Q: The target is a RadC-like JAB domain-containing protein from Butyrivibrio sp. ob235, and the binder is a 92-residue minibinder. No binder discussed here has been made or tested; structures and binding effects alike are computed predictions.
Target sequence: MRSDSGYDSQLDDIVPVENRITEAVIDNLAKPIFVTIQDDSISEYIYSYCKHLLKYSMERHESKEVAYAINLNTLDFVGAVFGTSRTVDIEELISKMDGSEYIFIVLHNHPSNSTFSPKDLNTFFEAINISVLVVIGNSGAIHVIEKTKPVSEENYLLIKKILINYRKALCDFDEAISGLQEFGVIYSSF
Starting binder sequence: MREEVERLLSELEENDAFREYLSPEALRRAREEFRSASDDEEELSDFIRRLAGLLDDLIREAFARFGGFGADIFVFQESFKAKRALKELDAQ

Computed backbone of the complex, before any changes:
């Protein structure tokens, strides 16, 4: 269908009804376990932000993608960015992280309830500041990837080869994650 | 221990972000309880646990009020940090 100008290509940045967040999902959200976070109280703190993110997305962002950054050393909430039904620019959060390496956790949601995209993983490994990345599906699936140590330049080149293959669909997610775990990376799902 | 509790109480009393959550009467009561307990190690430990409980209440209330990213997030994060500091003191 076209308007008077002949262009009506975008009625469609809408999360489908079946992918909208519900109070039941938030109330029943599984509690993720973070292997690299030894203090259970910090994990509870992060879990509260997972629920807040879903609630905020549901009430204020039409269940679309939202991303949060939190400093794991100071426990400060650093900031949020707001995306579309399909993407959020986590790189925008990087400018709000100080130059400290390897100390931030980033949370974001996926309306499709899917695990990490090639773009998510690329951002995670390119950003020296991020130690943990979380995706929370709008239906409640949780996926966590953690660096156990900073990524060396030599290892990053090898990681990039895996990420390129995943982006080109030359391997699937399970194959990509299996390869990445050789470099001190831990993947968990809940 | 006593110095850290004094610092945390002073922060609650002086930081305007907590005014929506803590009445002057609640703060005066906490201060009086601290003053009463500060000469006895057992009573001070009991006070620390009660103060941690107050901070738990602030954490829950700030989370329930989350309407955005302003003062409610600040109270949530600072109450959580204070509670963790008190638990470390009590574990000693």
């Amino acid at each position: 269908m076209r308007s008077d100008s002949g262009y009506d290509s975008q009625l469609d940045d809408i999360v489908p009804v079946e992918n909208r967040i519900t109070e039941a999902v938030i109330d029943n959200l599984a509690k993720p376990i973070f292997v690299t976070i030894q203090d259970d109280s910090i994990s509870e703190y992060i879990y509260s932000y997972c629920k807040h993110l879903l609630k905020y997305s549901m009430e204020r962002h039409e269940s679309k993608e939202v991303a949060y950054a939190i400093n794991l050393n100071t426990l400060d909430f650093v900031g949020a960015v707001f995306g579309t039904s399909r993407t959020v620019d986590i790189e925008e959060l990087i400018s709000k992280m100080d130059g400290s390496e390897y100390i931030f956790i980033v949370l974001h949601n996926h309306p499709s309830n899917s695990t990490f995209s090639p773009k998510d993983l690329n951002t995670f490994f390119e950003a020296i500041n991020i130690s943990v990345l979380v995706v929370i599906g709008n239906s409640g699936a949780i996926h966590v990837i953690e660096k156990t140590k900073p990524v060396s330049e030599e290892n990053y080149l090898l990681i990039k080869k895996i990420l390129i293959n995943y982006r080109k669909a030359l391997c699937d997610f399970d194959e990509a994650i299996s390869g990445l775990q050789e470099f001190g990376v831990i993947y968990s799902s809940f | 221990m006593r110095e850290e509790v004094e610092r945390l109480l002073s922060e609650l009393e002086e930081n305007d972000a907590f005014r929506e959550y803590l009445s002057p009467e609640a703060l005066r009561r906490a201060r009086e309880e601290f003053r009463s307990a500060s000469d006895d190690e057992e009573e001070l430990s009991d006070f620390i646990r009660r103060l941690a409980g107050l901070l738990d209440d602030l954490i829950r209330e700030a989370f329930a009020r989350f309407g955005g990213f302003g003062a409610d997030i600040f109270v949530f994060q600072e109450s959580f940090k204070a509670k963790r500091a008190l638990k470390e003191l009590d574990a000693q």
How does the starting design sit on the target?

A: It uses the end of its helix 4, the loop after it, and one face of helix 5. On the target, the modelled site combines a helical stretch from S41 to R60, the loop residues D39 and T74 to F77, and the strand residues Y68, A80 and F82. The binder's F63 and F66 lie against the target's H52, with F63 also touching S48 and K51. Binder F69 fills a greasy pocket formed by target Y56, Y68, F77, A80 and F82. Further along helix 5, binder F76 and F80 meet target Y45, while binder K81 and R84 form salt bridges with target D76 and D39. This is the first working design.

Q: Would the F80→R variant be preferred over the working design for engaging the target? The position is on helix 5.

A: No, the working design is predicted to bind far better. F80 packs on the target's S41, Y45 and L75. With R80, the model finds no placement it trusts, so there are no new contacts to read. A likely reason is that a charged side chain is a poor substitute for an aromatic one against Y45 and L75.

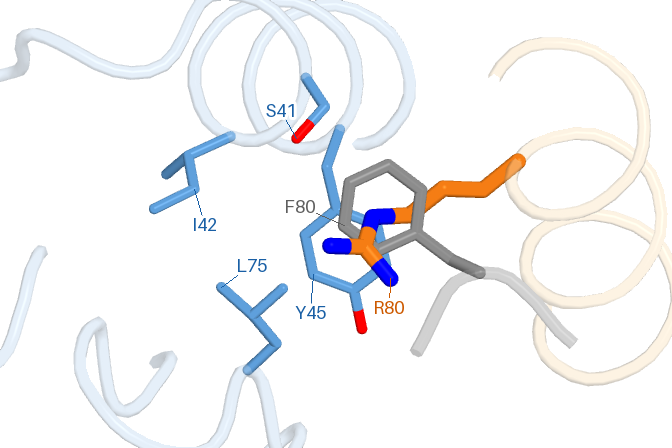
F80→R in close-up, with the old side chain gray, the new one orange, and target residues S41, I42, Y45 and L75 blue. Here and below, any dashes link polar atoms that lie close in one sampled model; the text goes by what most predictions agree on, which may be fewer bonds.

Q: Is the G67→A/Q77→W variant an improvement for binding? G67 is in the loop before helix 5, and Q77 is on that helix.

A: No, it's a large step backward in the predictions. G67 makes a backbone hydrogen bond to target R60. The side chain of Q77 packs on target Y45 and hydrogen-bonds to both D76 and the backbone of F77. The variant has no dependable pose. Tryptophan cannot replace both of glutamine's polar side-chain contacts, which may contribute, but the two replacements are not separated.

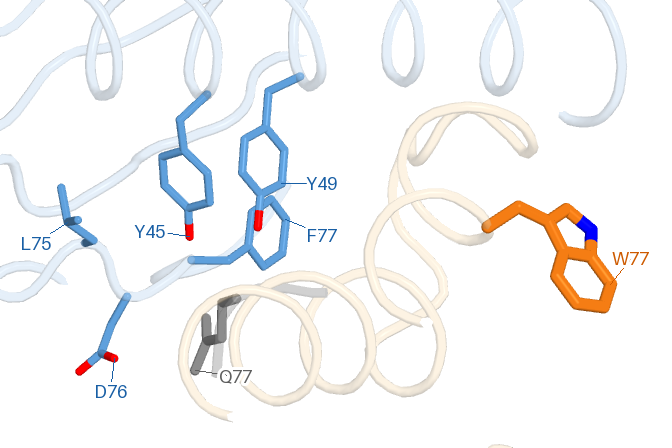
Q77→W in close-up, laid onto the earlier design's pose, near target residues Y45, Y49, L75, D76 and F77.

Q: How does F76→L/Q77→A look for binding, with both replacements on helix 5?

A: Poor; predicted binding deteriorates sharply. F76 packs on target Y45, S48 and Y49, next to the contacts already described for Q77. The model cannot place the variant with confidence. Alanine has no polar side-chain group with which to keep Q77's hydrogen bonds, a plausible part of the loss. Whether leucine at 76 also hurts cannot be told from this pair.

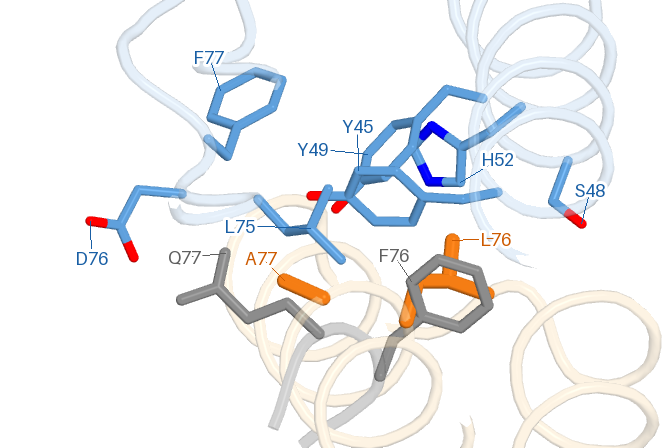
F76→L/Q77→A in close-up, near target residues Y45, S48, Y49, H52, L75, D76 and F77.

Q: Would the F66→L/Q77→E variant be preferred over the working design? This one pairs the loop with helix 5.

A: No, the working design is predicted to bind much better. F66 packs on target H52, and Q77 reaches D76 and the backbone of F77. Again no convincing pose emerges. Glutamate would bring a negative charge towards the negative D76, a reasonable suspect, though the leucine changes at the same time and the blame stays shared.

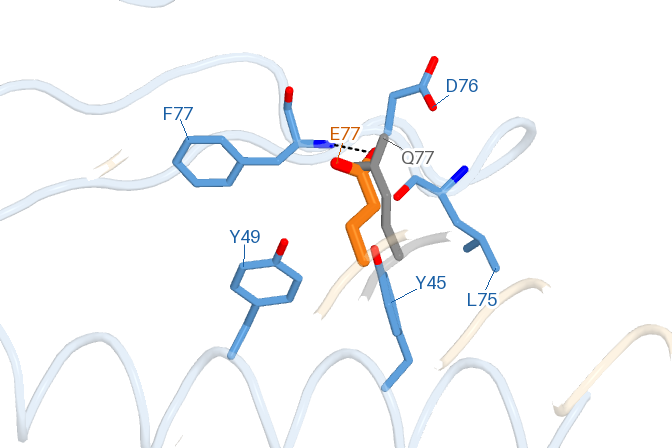
Q77→E in close-up, near target residues Y45, Y49, L75, D76 and F77.

Q: Is the E78→L variant an improvement? E78 is on helix 5, beside Q77.

A: No, it's a large step backward by prediction. That is surprising, because E78's only listed interaction is an unfavorable one: its negative charge lies close to target D76. Removing the charge might be expected to help, yet the variant yields no reliable pose. The contacts don't explain this result.

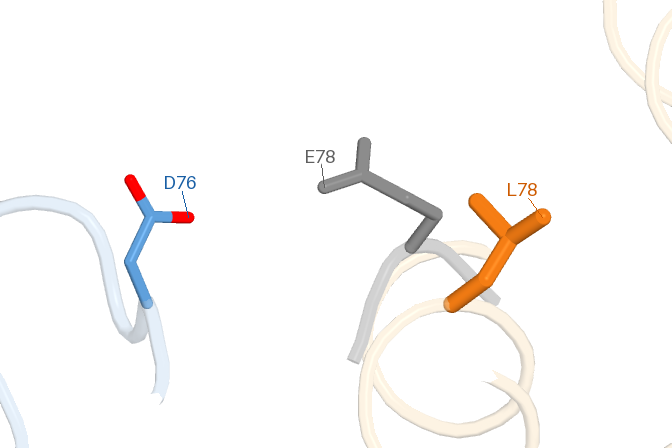
E78→L in close-up, near target residue D76.

Q: How does G67→L/G68→A look for binding, with two neighboring loop glycines replaced?

A: Poor; binding is predicted to fall a long way. G67 gives the backbone hydrogen bond to target R60, while G68 has only faint contact with target H52 and Y56. The model offers no firm placement for the variant. Glycine is the smallest and most flexible residue, so added side chains may not suit this loop, but the pair doesn't show which replacement matters more.

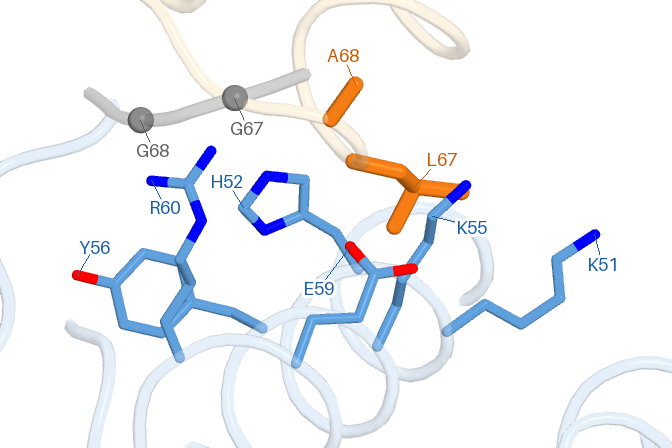
G67→L/G68→A in close-up, laid onto the earlier design's pose, near target residues K51, H52, K55, Y56, E59 and R60.

Q: Would the G67→V/I73→F variant be preferred over the working design? I73 is on helix 5.

A: No, the working design is predicted to bind far better. I73 packs on target F77, and G67 holds R60 through its backbone. No pose for the variant earns confidence. Valine adds bulk in the loop and phenylalanine adds bulk on the helix; either could be too large for its place, and the result doesn't say which.

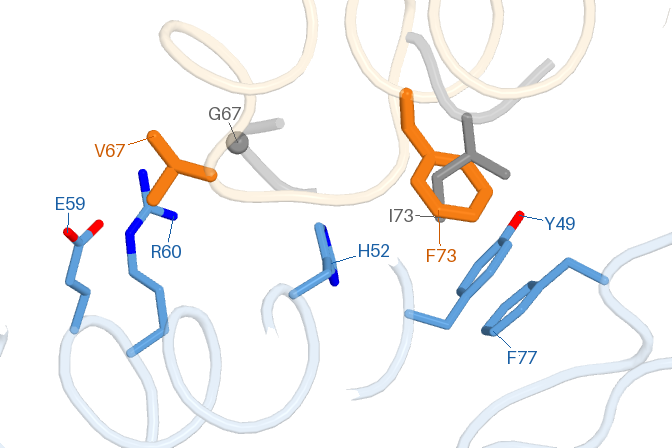
G67→V/I73→F in close-up, near target residues Y49, H52, E59, R60 and F77.

Q: Is the F63→M variant an improvement? F63 is near the end of helix 4.

A: Yes, an improvement in predicted binding. F63 packs on target S48, K51 and H52; M63 keeps S48 and H52 but loses K51. Fewer contacts with a better outcome means the list doesn't account for the gain. One possibility is that methionine's flexible, nonpolar chain fits this spot more easily than a rigid ring. M63 is carried forward into the working design.

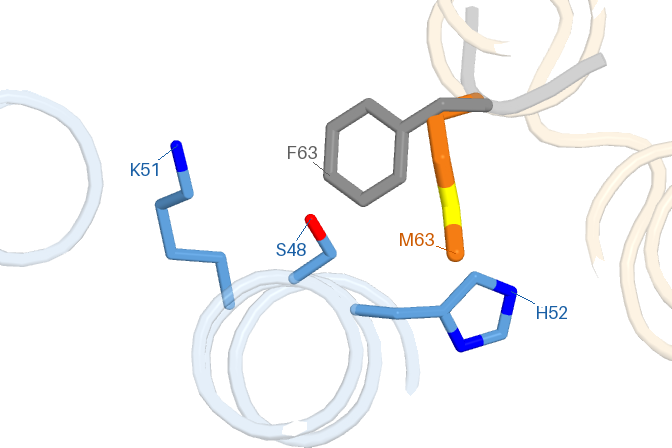
F63→M in close-up, near target residues S48, K51 and H52.

Q: How does F66→L/F76→I look for binding, starting from the design with M63?

A: Promising: predicted binding improves. F66 now packs on target H52, K55, Y56 and E59; L66 keeps all four, adds R60, and gains a backbone hydrogen bond to R60. I76 keeps Y45 and Y49 and exchanges S48 for H52. Elsewhere, binder F69 and D72 gain contact with H52, D72 through a hydrogen bond as well, while M63 and I73 let go of H52 and Q77 loses its hydrogen bond to D76. The smaller nonpolar side chains may allow a closer fit around H52, but the two replacements share the credit. Both are carried forward.

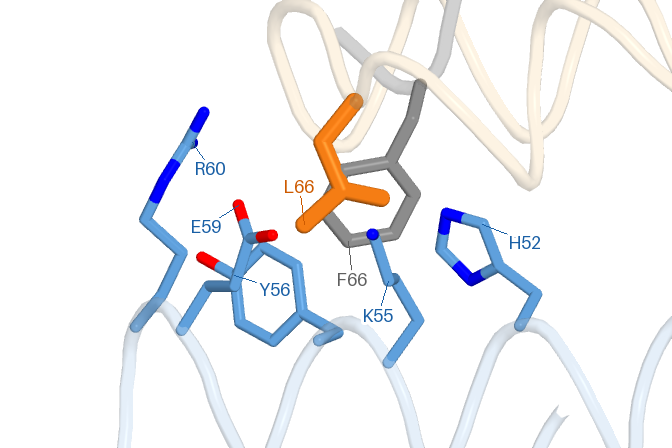
F66→L in close-up, near target residues H52, K55, Y56, E59 and R60.

Q: Would the F80→H variant be preferred over the working design, which now has M63, L66 and I76?

A: No, the working design is predicted to bind better. F80 packs on target S41, Y45 and L75. H80 instead hydrogen-bonds to Y45 and to the backbone of F77, and packs on D76 and F77. The pose shifts: M63 gains Y49 and H52 and D72 gains Y56, but F69 loses H52, Y56 and Y68. The new polar contacts probably don't repay that lost aromatic packing.

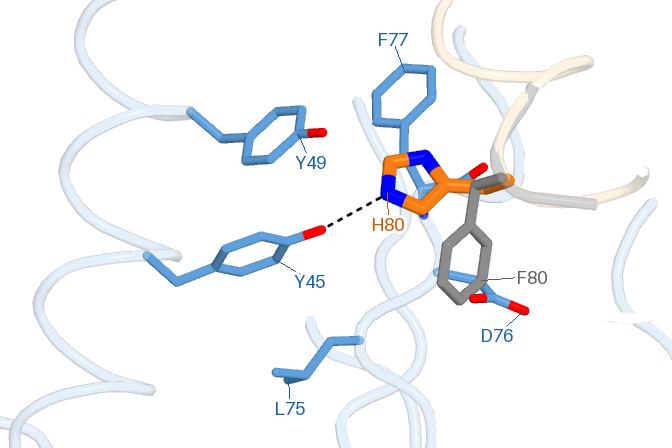
F80→H in close-up, with the old binder laid onto the new pose, near target residues Y45, Y49, L75, D76 and F77.

Q: Is the Q77→E/R84→H variant an improvement? Both positions are on helix 5.

A: No, it's a large step backward in the predictions. Q77 now hydrogen-bonds only to the backbone of target F77. R84 forms a salt bridge with target D39, hydrogen-bonds to S41 and packs on L75. The variant has no pose worth trusting. It adds a negative charge near D76 and removes arginine's full positive charge near D39, and either could hurt; the pair leaves their shares open.

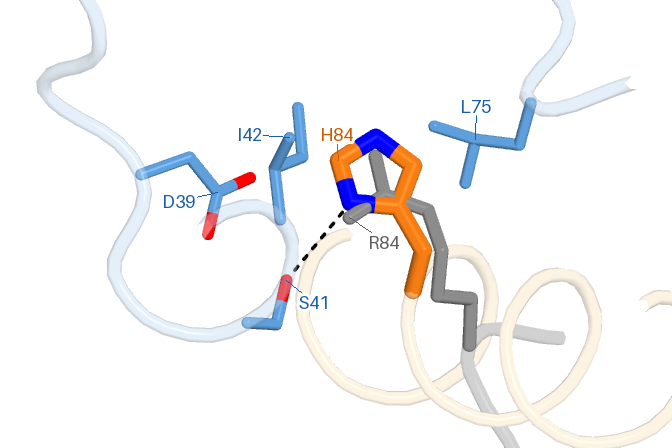
R84→H in close-up, near target residues D39, S41, I42 and L75.

Q: How does R65→K/Q77→E look for binding? R65 is on helix 4.

A: Poor; predicted binding deteriorates, though less drastically than with the previous pair. Position 65 has no steady target contact with either residue. At 77, the hydrogen bond to the backbone of target F77 disappears, and E77 sits close to D76 with the same negative charge. That repulsion is the likelier cause, although Q77→E is not tested alone.

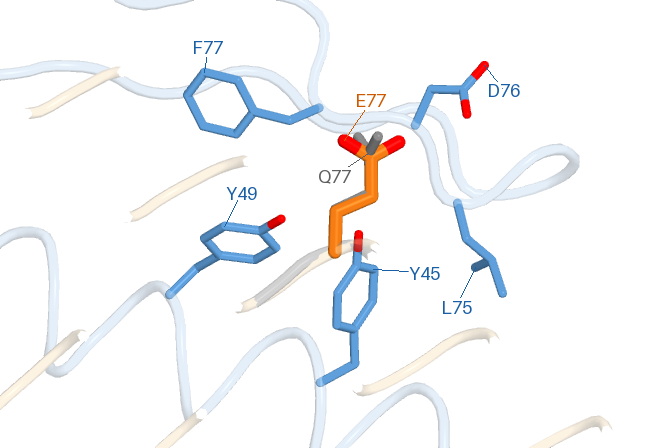
Q77→E in close-up, near target residues Y45, Y49, L75, D76 and F77.

Q: Would the L12→I variant be preferred over the working design? L12 is on helix 1.

A: No, the working design is predicted to bind better. Neither leucine nor isoleucine has a steady target contact here, and the only listed change is that R84 gains packing on target I42. The contacts don't explain the loss. An effect on the binder's own folding is possible, but nothing here shows it.

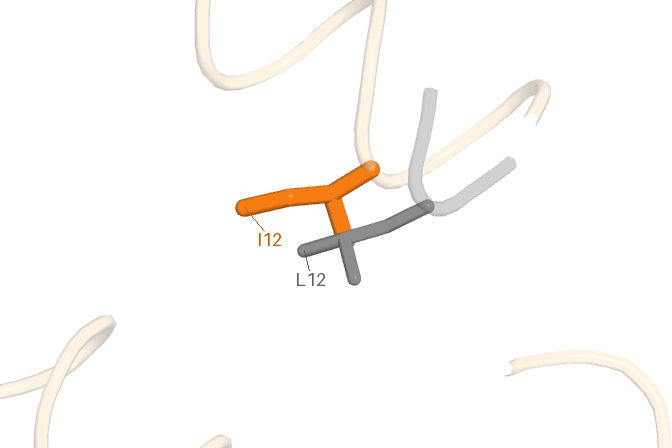
L12→I in close-up, with the old binder laid onto the new pose and no target residue close enough to be drawn.

Q: Is the R84→H variant an improvement when it is the only replacement?

A: No, it's a step backward by prediction. R84's salt bridge with target D39, its hydrogen bond to S41 and its packing on L75 all give way to slight contact with D39 and S41. Histidine is shorter and usually carries little positive charge, so it is a weak partner for an aspartate. Here the loss belongs to this replacement alone.

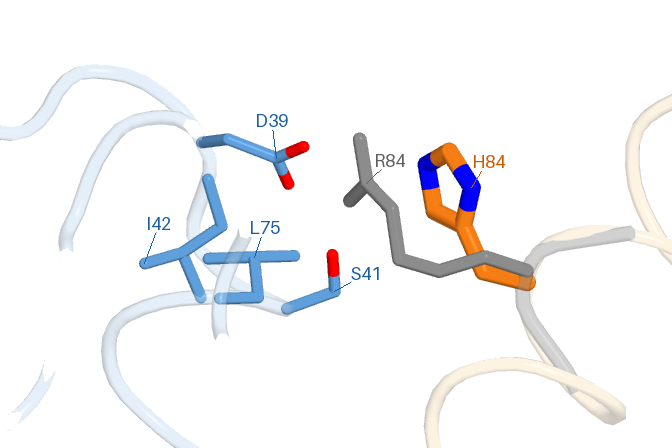
R84→H in close-up, near target residues D39, S41, I42 and L75.

Q: How does F34→H/I48→L look for binding? F34 is on helix 3 and I48 on helix 4.

A: Unremarkable, with predicted binding about the same. Neither position has a steady target contact before or after, which fits the flat result. The replacements are not carried forward.

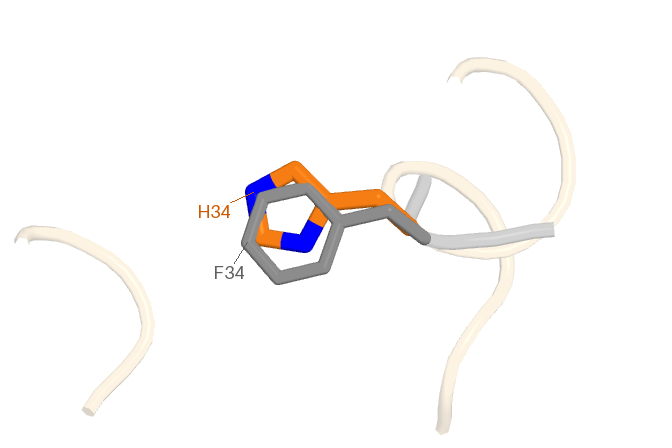
F34→H in close-up, with no target residue close enough to be drawn.

Q: Which design is the overall best, and how does it compare with the start?

A: It is the working design with F63→M, F66→L and F76→I, predicted to bind far better than the starting design, with a confidently modelled interface.
Final binder sequence: MREEVERLLSELEENDAFREYLSPEALRRAREEFRSASDDEEELSDFIRRLAGLLDDLIREAMARLGGFGADIFVIQESFKAKRALKELDAQ

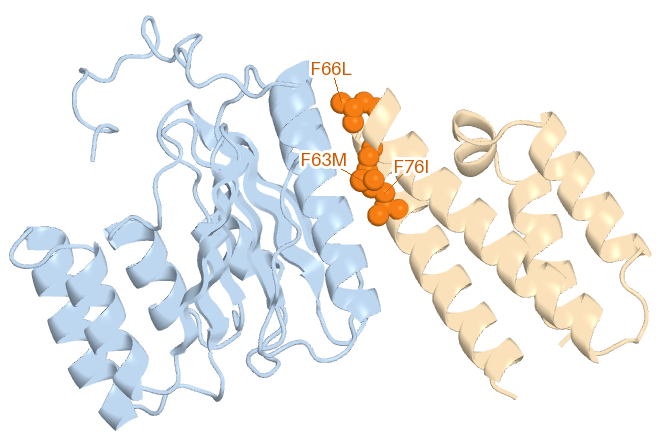
The whole final complex, with the target pale blue, the binder pale orange, and the side chains that differ from the start shown as orange spheres.

Q: What does this target want from a binder?

A: The predictions favor a nonpolar helix 5 face with charged and polar contacts around it. Position 80 should stay phenylalanine, against target S41, Y45 and L75; arginine and histidine both do worse. F69 fills the pocket around Y56, Y68, F77, A80 and F82, and looks central, though it is never varied.

Around H52, flexible or branched nonpolar side chains do well. Methionine at 63 helps on its own. Leucine at 66 and isoleucine at 76 help as a pair, so their separate value is unknown.

Opposite charges matter at the far end of helix 5. R84 should stay arginine to meet D39, since histidine alone weakens predicted binding. K81 pairs with D76, though no replacement tests it. Glutamine suits position 77, where its side chain holds the backbone of F77; tryptophan, alanine and glutamate all appear in losing variants, but always with a second replacement. Extra negative charge near D76 is best avoided, with one caution: E78 is already there, and replacing it with leucine does great predicted harm.

Keep G67, whose backbone holds R60. Alanine, leucine and valine there all come with large losses, again always in company. Finally, distance from the target is no guarantee of safety: L12→I costs predicted binding without any contact to explain it.